Interviewer: The target is a DUF1488 family protein from Burkholderia: MTKTSWEPAMSQGIEFVRKWDTTGDAVRFRVRVDGQDHDGRISHTALIFVSGQNPQTIDYGKAFSENLQKILEIVDWVIRRGAINPDGFWISERDVRRRP

The starting minibinder is: SLAEFERLVRLFIYLKEQGDPANIYVADRISDKLYKKLFSPERREYKKILYKYADDPDIREILRDAEELDRLIERSRREARQ

The predicted pose of the binder on its target:
């Protein structure tokens, strides 16, 4: 039983596990896909474009939480195509635009 | 500084041209630093530097994104004036 209930749109095989408060230029988080945990990051620039928020005032943690369903859809697509680097997945602004 | 920004732009282009995953990963991290200057009050001056490299398709993509960033910023300013 998870603490968070998310509407399962197209991400029934993907679950959000947790988020870290990290320093730098990204939000680090963990997801579970087909029973397997994957760590990775979504860049601040990607969060701006996925949320449509003002880049000068955006709260990145809130933008992440408010857009979690969309972010999980992007991560699911990235993981399933096998585009993972040695440090885990990285979601850039390009991934936000290129997802079908 | 503007000179430091231009060095990052050149490095970004170089790393993307290498094409391997490790260099692309670093380039994507650098692009976030470039975008941060495009949110700043000095964004007009940084954008002028990007135009010097507009033949590069990745730089053209960043310039298109800069237009969207300007719209996001200006929308908030218009709302504040109302």
């Amino acid at each position: 039983m998870t603490k968070t209930s998310w509407e399962p749109a197209m991400s029934q095989g993907i679950e959000f596990v947790r988020k870290w408060d990290t320093t730098g230029d990204a939000v680090r988080f963990r997801v579970r896909v087909d029973g397997q945990d994957h760590d990775g990051r979504i860049s601040h620039t990607a969060l701006i474009f996925v949320s449509g928020q003002n880049p000068q005032t955006i709260d990145y943690g809130k933008a992440f939480s408010e857009n979690l369903q969309k972010i999980l859809e992007i991560v699911d697509w990235v993981i399933r195509r096998g585009a993972i680097n040695p440090d885990g997945f990285w979601i850039s602004e390009r991934d936000v635009r290129r997802r079908p | 500084s503007l000179a430091e920004f231009e060095r990052l732009v050149r490095l970004f282009i170089y790393l993307k041209e290498q094409g391997d995953p490790a260099n692309i990963y670093v380039a994507d991290r650098i692009s976030d630093k470039l975008y941060k200057k495009l949110f700043s009050p000095e964004r007009r001056e940084y954008k002028k530097i990007l135009y010097k490299y507009a033949d590069d398709p990745d730089i053209r993509e960043i310039l298109r994104d800069a237009e969207e960033l300007d719209r996001l910023i200006e929308r908030s300013r218009r709302e504040a004036r109302q």

Designer: All structures and outcomes here come from computer predictions, so real binding may differ.

Interviewer: Would K36->R in the binder hurt its grip on the target?

Designer: No, it's predicted to help, and we keep it. The lysine only grazes the target's D25 and H44, and arginine adds a brush with G24, which hardly explains the gain.

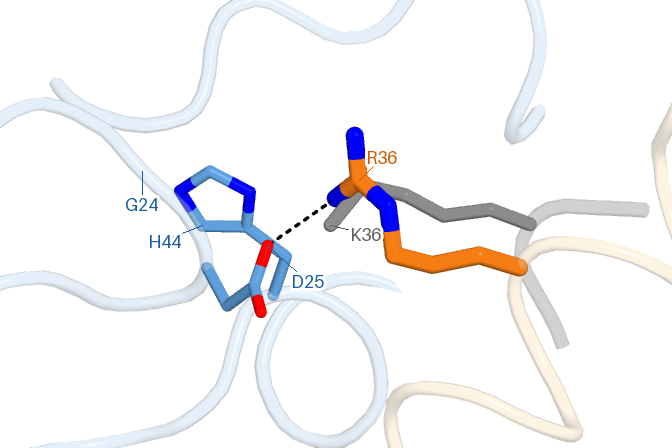
K36->R near the target's G24, D25 and H44, with the old side chain gray, the new one orange and target residues blue. Only one of the repeated predictions is pictured each time, with dashes for its possible hydrogen bonds; the text counts only contacts that most of the models share.

Interviewer: How do you rate Y25->R?

Designer: Harmful, most likely. Tyrosine rests against the target's N85 and W90, while arginine keeps only N85. Losing the aromatic contact may be the cost.

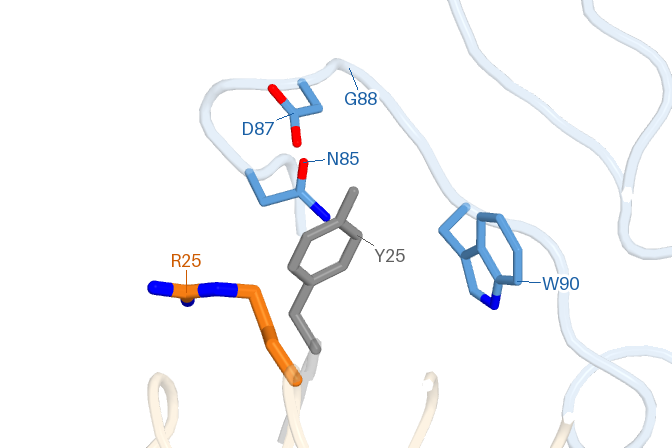
Y25->R beside the target's N85 and W90.

Interviewer: Does D28->E + R29->K + R36->L bind more tightly or more loosely than the best design so far?

Designer: Far more loosely, the model predicts, with no reliable placement of the binder. Beforehand, D28 forms a salt bridge with the target's R94, and R29 leans on its W90. Both swaps preserve charge but alter reach, though the leucine could equally be responsible.

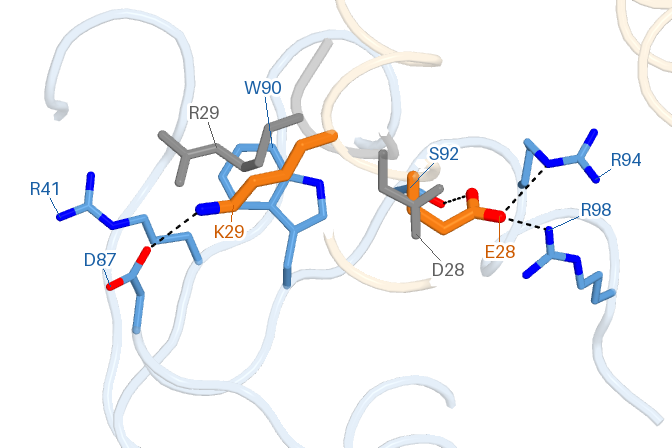
D28->E and R29->K near the target's R41, W90, S92 and R94.

Interviewer: Is D32->F + L72->A + I73->A an improvement?

Designer: No, it's a large predicted step backward, and the complex becomes uncertain. Phenylalanine cannot make D32's side-chain hydrogen bonds to the target's T45, and the alanines shorten side chains that cover its P55. Either loss could matter.

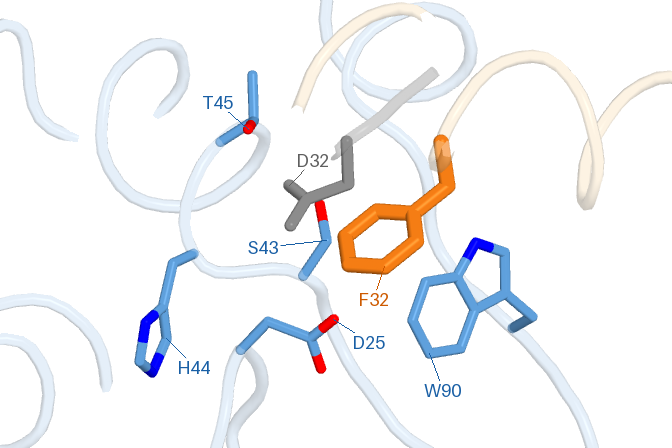
D32->F near the target's D25, S43 and T45.

Interviewer: Would K16->R weaken binding?

Designer: Likely no real effect, so lysine stays. Both put positive charge near the target's R94, and arginine also approaches its R98. A new salt bridge from the binder's D58 to R94 may offset that.

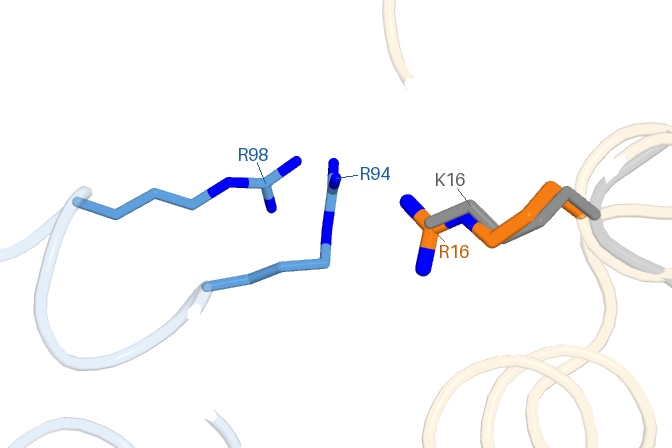
K16->R near the target's R94 and R98.

Interviewer: What's your assessment of Y35->R?

Designer: Very harmful, by the prediction. This second-helix tyrosine lies against the target's T45, F49 and E93. Arginine gains a salt bridge with E93 but loses F49, suggesting that the ring's packing is worth more than the charge pair.

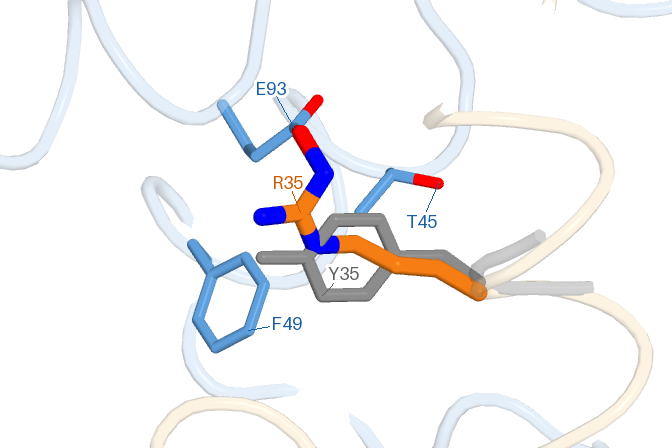
Y35->R beside the target's T45, F49 and E93.

Interviewer: Is binding tighter or looser with R36->F + D65->E + E68->F?

Designer: Much looser is the expectation, and no convincing complex emerges. The binder's D65 and E68 originally touch the target's F49, with D65 also pairing with R97. These swaps disturb that patch and remove the helpful R36, so I can't single one out.

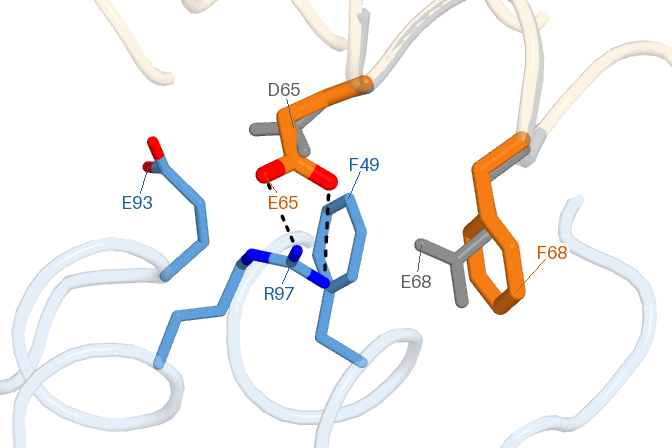
D65->E and E68->F near the target's F49, E93 and R97.

Interviewer: Does L69->F improve on the best design so far?

Designer: No, it's predicted to be a setback. Leucine, in the fourth helix, touches the target's F49 and P55. Phenylalanine adds I48, but the binder's E68 loses F49, so the extra bulk may displace its neighbors.

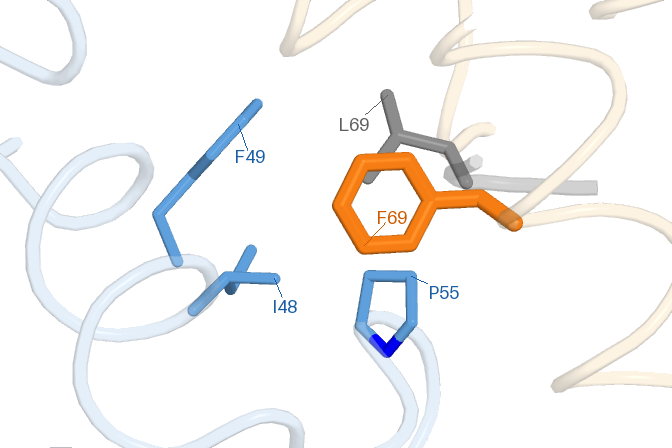
L69->F among the target's I48, F49 and P55.

Interviewer: Would D32->M + L69->R + S76->E hurt?

Designer: Yes, it's predicted to hurt badly, leaving the binder's position unclear. The swaps replace hydrogen-bonding partners of the target's T45 and N54 and put a charge where leucine meets its F49 and P55. Burying that charge could be costly, but nothing isolates it.

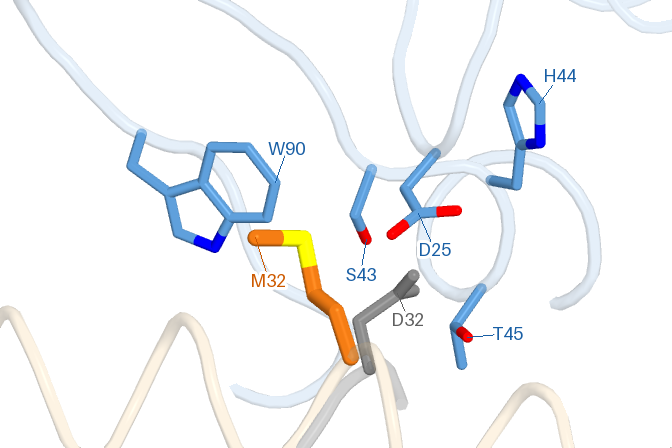
D32->M near the target's S43 and T45, with the variant overlaid on the earlier design's pose.

Interviewer: Rate Y35->L + E68->K + L72->F.

Designer: Strongly harmful, most likely. L35 loses the target's F49, while K68 still touches it and F72 trades P55 for I48 and F49. The binder's S31 also loses its hydrogen bond to the target's E93. Removing the tyrosine is a suspect, though the blame may be shared.

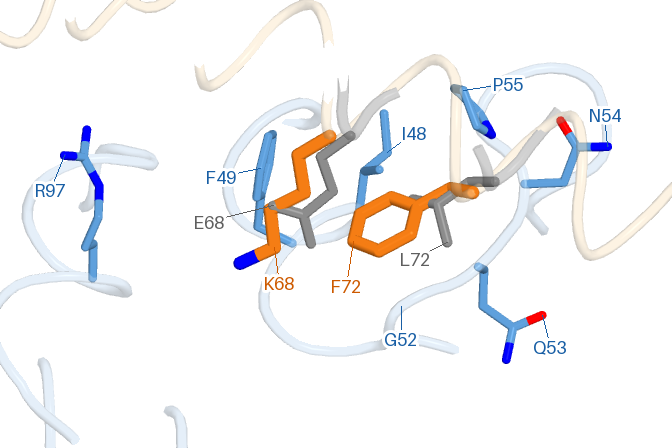
L72->F and E68->K near the target's I48, F49, G52 and P55.

Interviewer: Does Y25->R + D65->G + I73->V bind more tightly or more loosely?

Designer: More tightly, in the model, and all three carry forward. Yet R25 loses the target's W90, G65 gives up the salt bridge to R97, and V73 simply retains P55 and Q56. The binder's D28 and D32 gain packing on the target's R94 and T45, respectively, so it may settle more comfortably. Since Y25->R hurts alone, the other swaps probably compensate or change its surroundings.

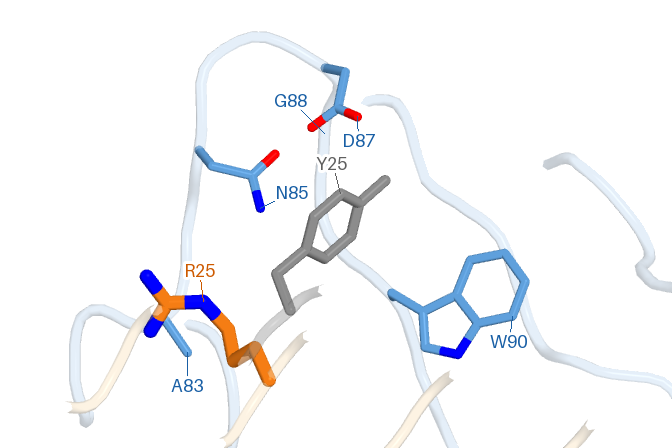
Y25->R near the target's N85 and W90.

Interviewer: Is D28->Y + K33->R + Y35->L a step forward?

Designer: No, the prediction is worse. Y28 adds contacts with the target's D95 and R98, while R33 finds no lasting partner. L35 loses the tyrosine's packing on F49 and hydrogen bond to R97, which may outweigh the additions.

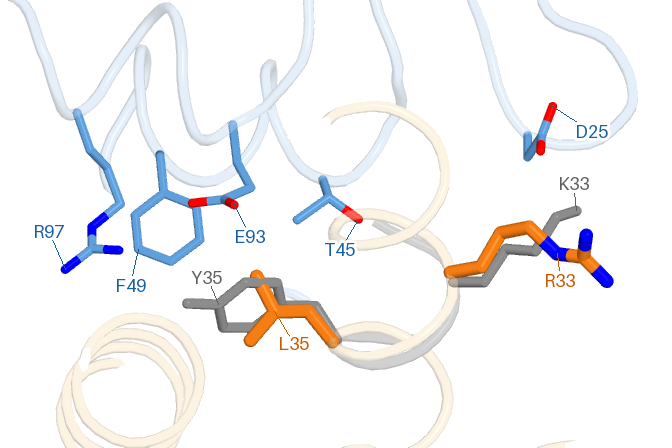
Y35->L and K33->R with the target's D25, T45, F49, E93 and R97.

Interviewer: Would D32->L hurt binding?

Designer: No, it should help, and it joins the best design so far. Aspartate hydrogen-bonds to the target's S43, T45 and W90, but sits near its negative E93. With leucine the binder shifts: L32 meets the target's I48, and the binder's D28 takes over bonding to S43. Hydrophobic packing and less repulsion plausibly help. The earlier phenylalanine and methionine came with other swaps, so they don't rule out a nonpolar residue here.

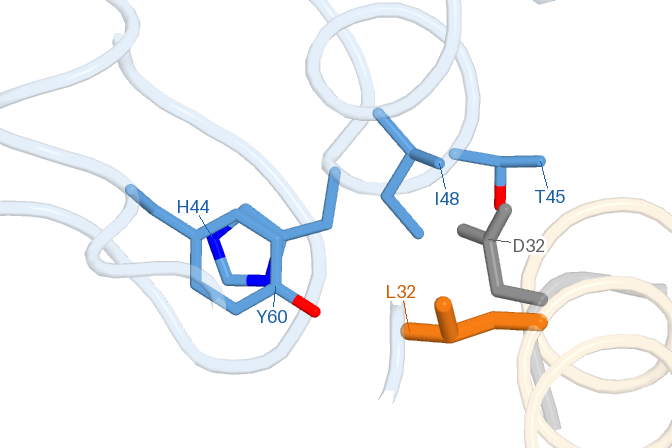
D32->L near the target's T45 and I48, with the old binder overlaid on the new pose.

Interviewer: How does R44->K rate?

Designer: Neutral, most likely, so arginine stays. Neither side chain at this third-helix position makes sustained contact with the target.

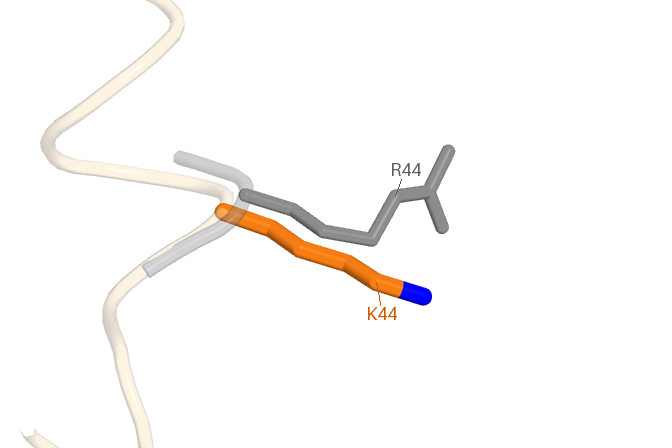
R44->K, with no target residue near enough to show.

Interviewer: Does F12->Y + K16->R + E61->D tighten or loosen binding?

Designer: It's expected to tighten it, and we keep all three. Positions 12 and 16 start out of contact; now Y12 grazes the target's R94 and R16 rests against it despite the like charge. E61 pairs only with the target's R97, whereas D61 pairs with R94 too, as does the binder's D58. That acidic cluster is a plausible reason, though no swap is isolated in this design.

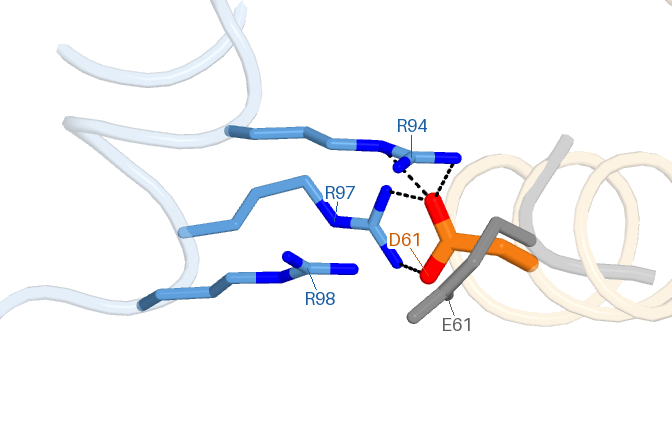
E61->D beside the target's R94, R97 and R98.

Interviewer: Is F39->V + E68->R + L72->Q an improvement?

Designer: No, it's a major predicted loss. V39 still touches the target's P55 and Q72 lies against G52, but R68 turns a salt bridge with R97 into repulsion. The binder's L69 also loses P55, so charge and packing may both contribute.

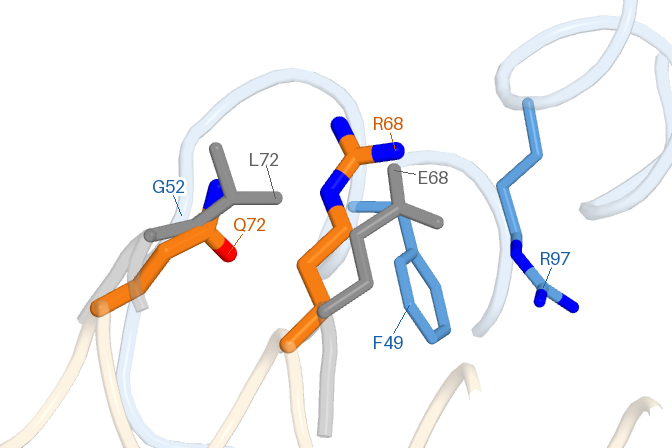
E68->R and L72->Q near the target's F49, G52 and R97.

Interviewer: Would R29->H do any harm?

Designer: Likely no real effect, and we retain arginine. Histidine stays against the target's D25 without the salt bridge, so that charge pair seems dispensable here.

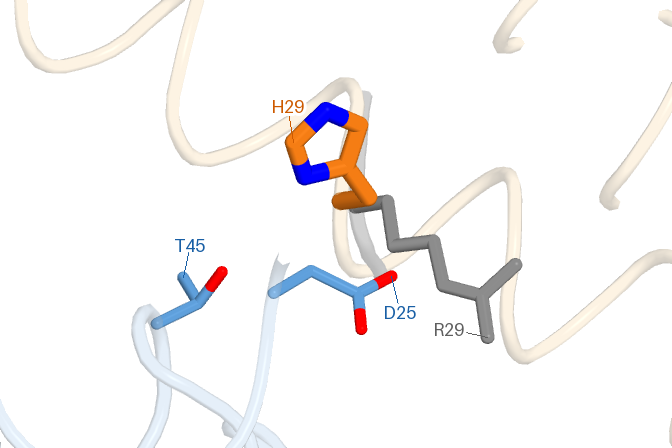
R29->H near the target's D25 and T45.

Interviewer: Rate R25->M + D28->V + E68->F.

Designer: Harmful, most likely. M25 keeps the target's W90 and removes repulsion with R41. However, V28 loses aspartate's hydrogen bonds to S43, T45 and the E93 backbone, and F68 keeps F49 but loses the R97 salt bridge. Those polar losses probably dominate.

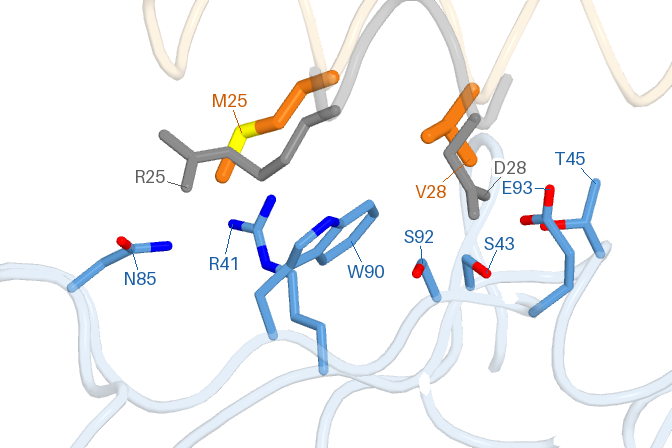
D28->V and R25->M near the target's R41, S43, T45 and W90.

Interviewer: Which design is best overall?

Designer: The one carrying F12->Y + K16->R + Y25->R + D32->L + K36->R + E61->D + D65->G + I73->V. It's predicted to bind far better than the start, with a confidently modelled interface: SLAEFERLVRLYIYLREQGDPANIRVADRISLKLYRKLFSPERREYKKILYKYADDPDIRDILRGAEELDRLVERSRREARQ

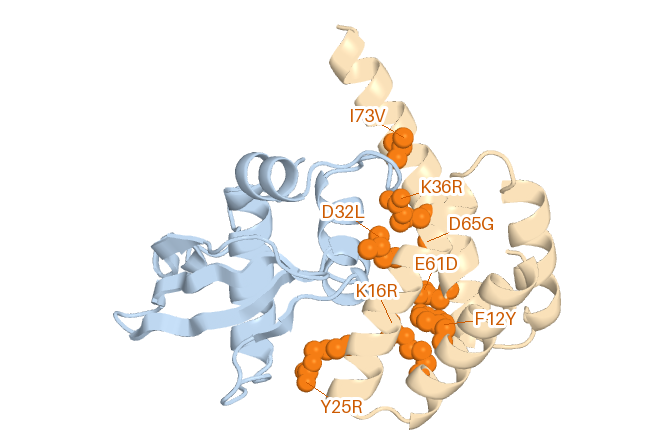
The final complex, with the target pale blue, the binder pale orange and side chains that differ from the start as orange spheres.

Interviewer: What does this target want from a binder?

Designer: The predictions favor an interface carried mainly by the second and fourth helices. The target's I48, F49 and P55 take hydrophobic cover from the binder's L32, Y35, F39 and L69, with R36 hydrogen-bonding to the P55 backbone. Its S43, T45 and E93 suit small polar partners, the binder's D28 and S31. Its R94 and R97 suit acids at binder positions 58, 61 and 68.

The predictions argue against replacing Y35 or putting phenylalanine at 69. Positive charge at 68 and loss of D28 also look unfavorable, though that evidence comes only from combined swaps.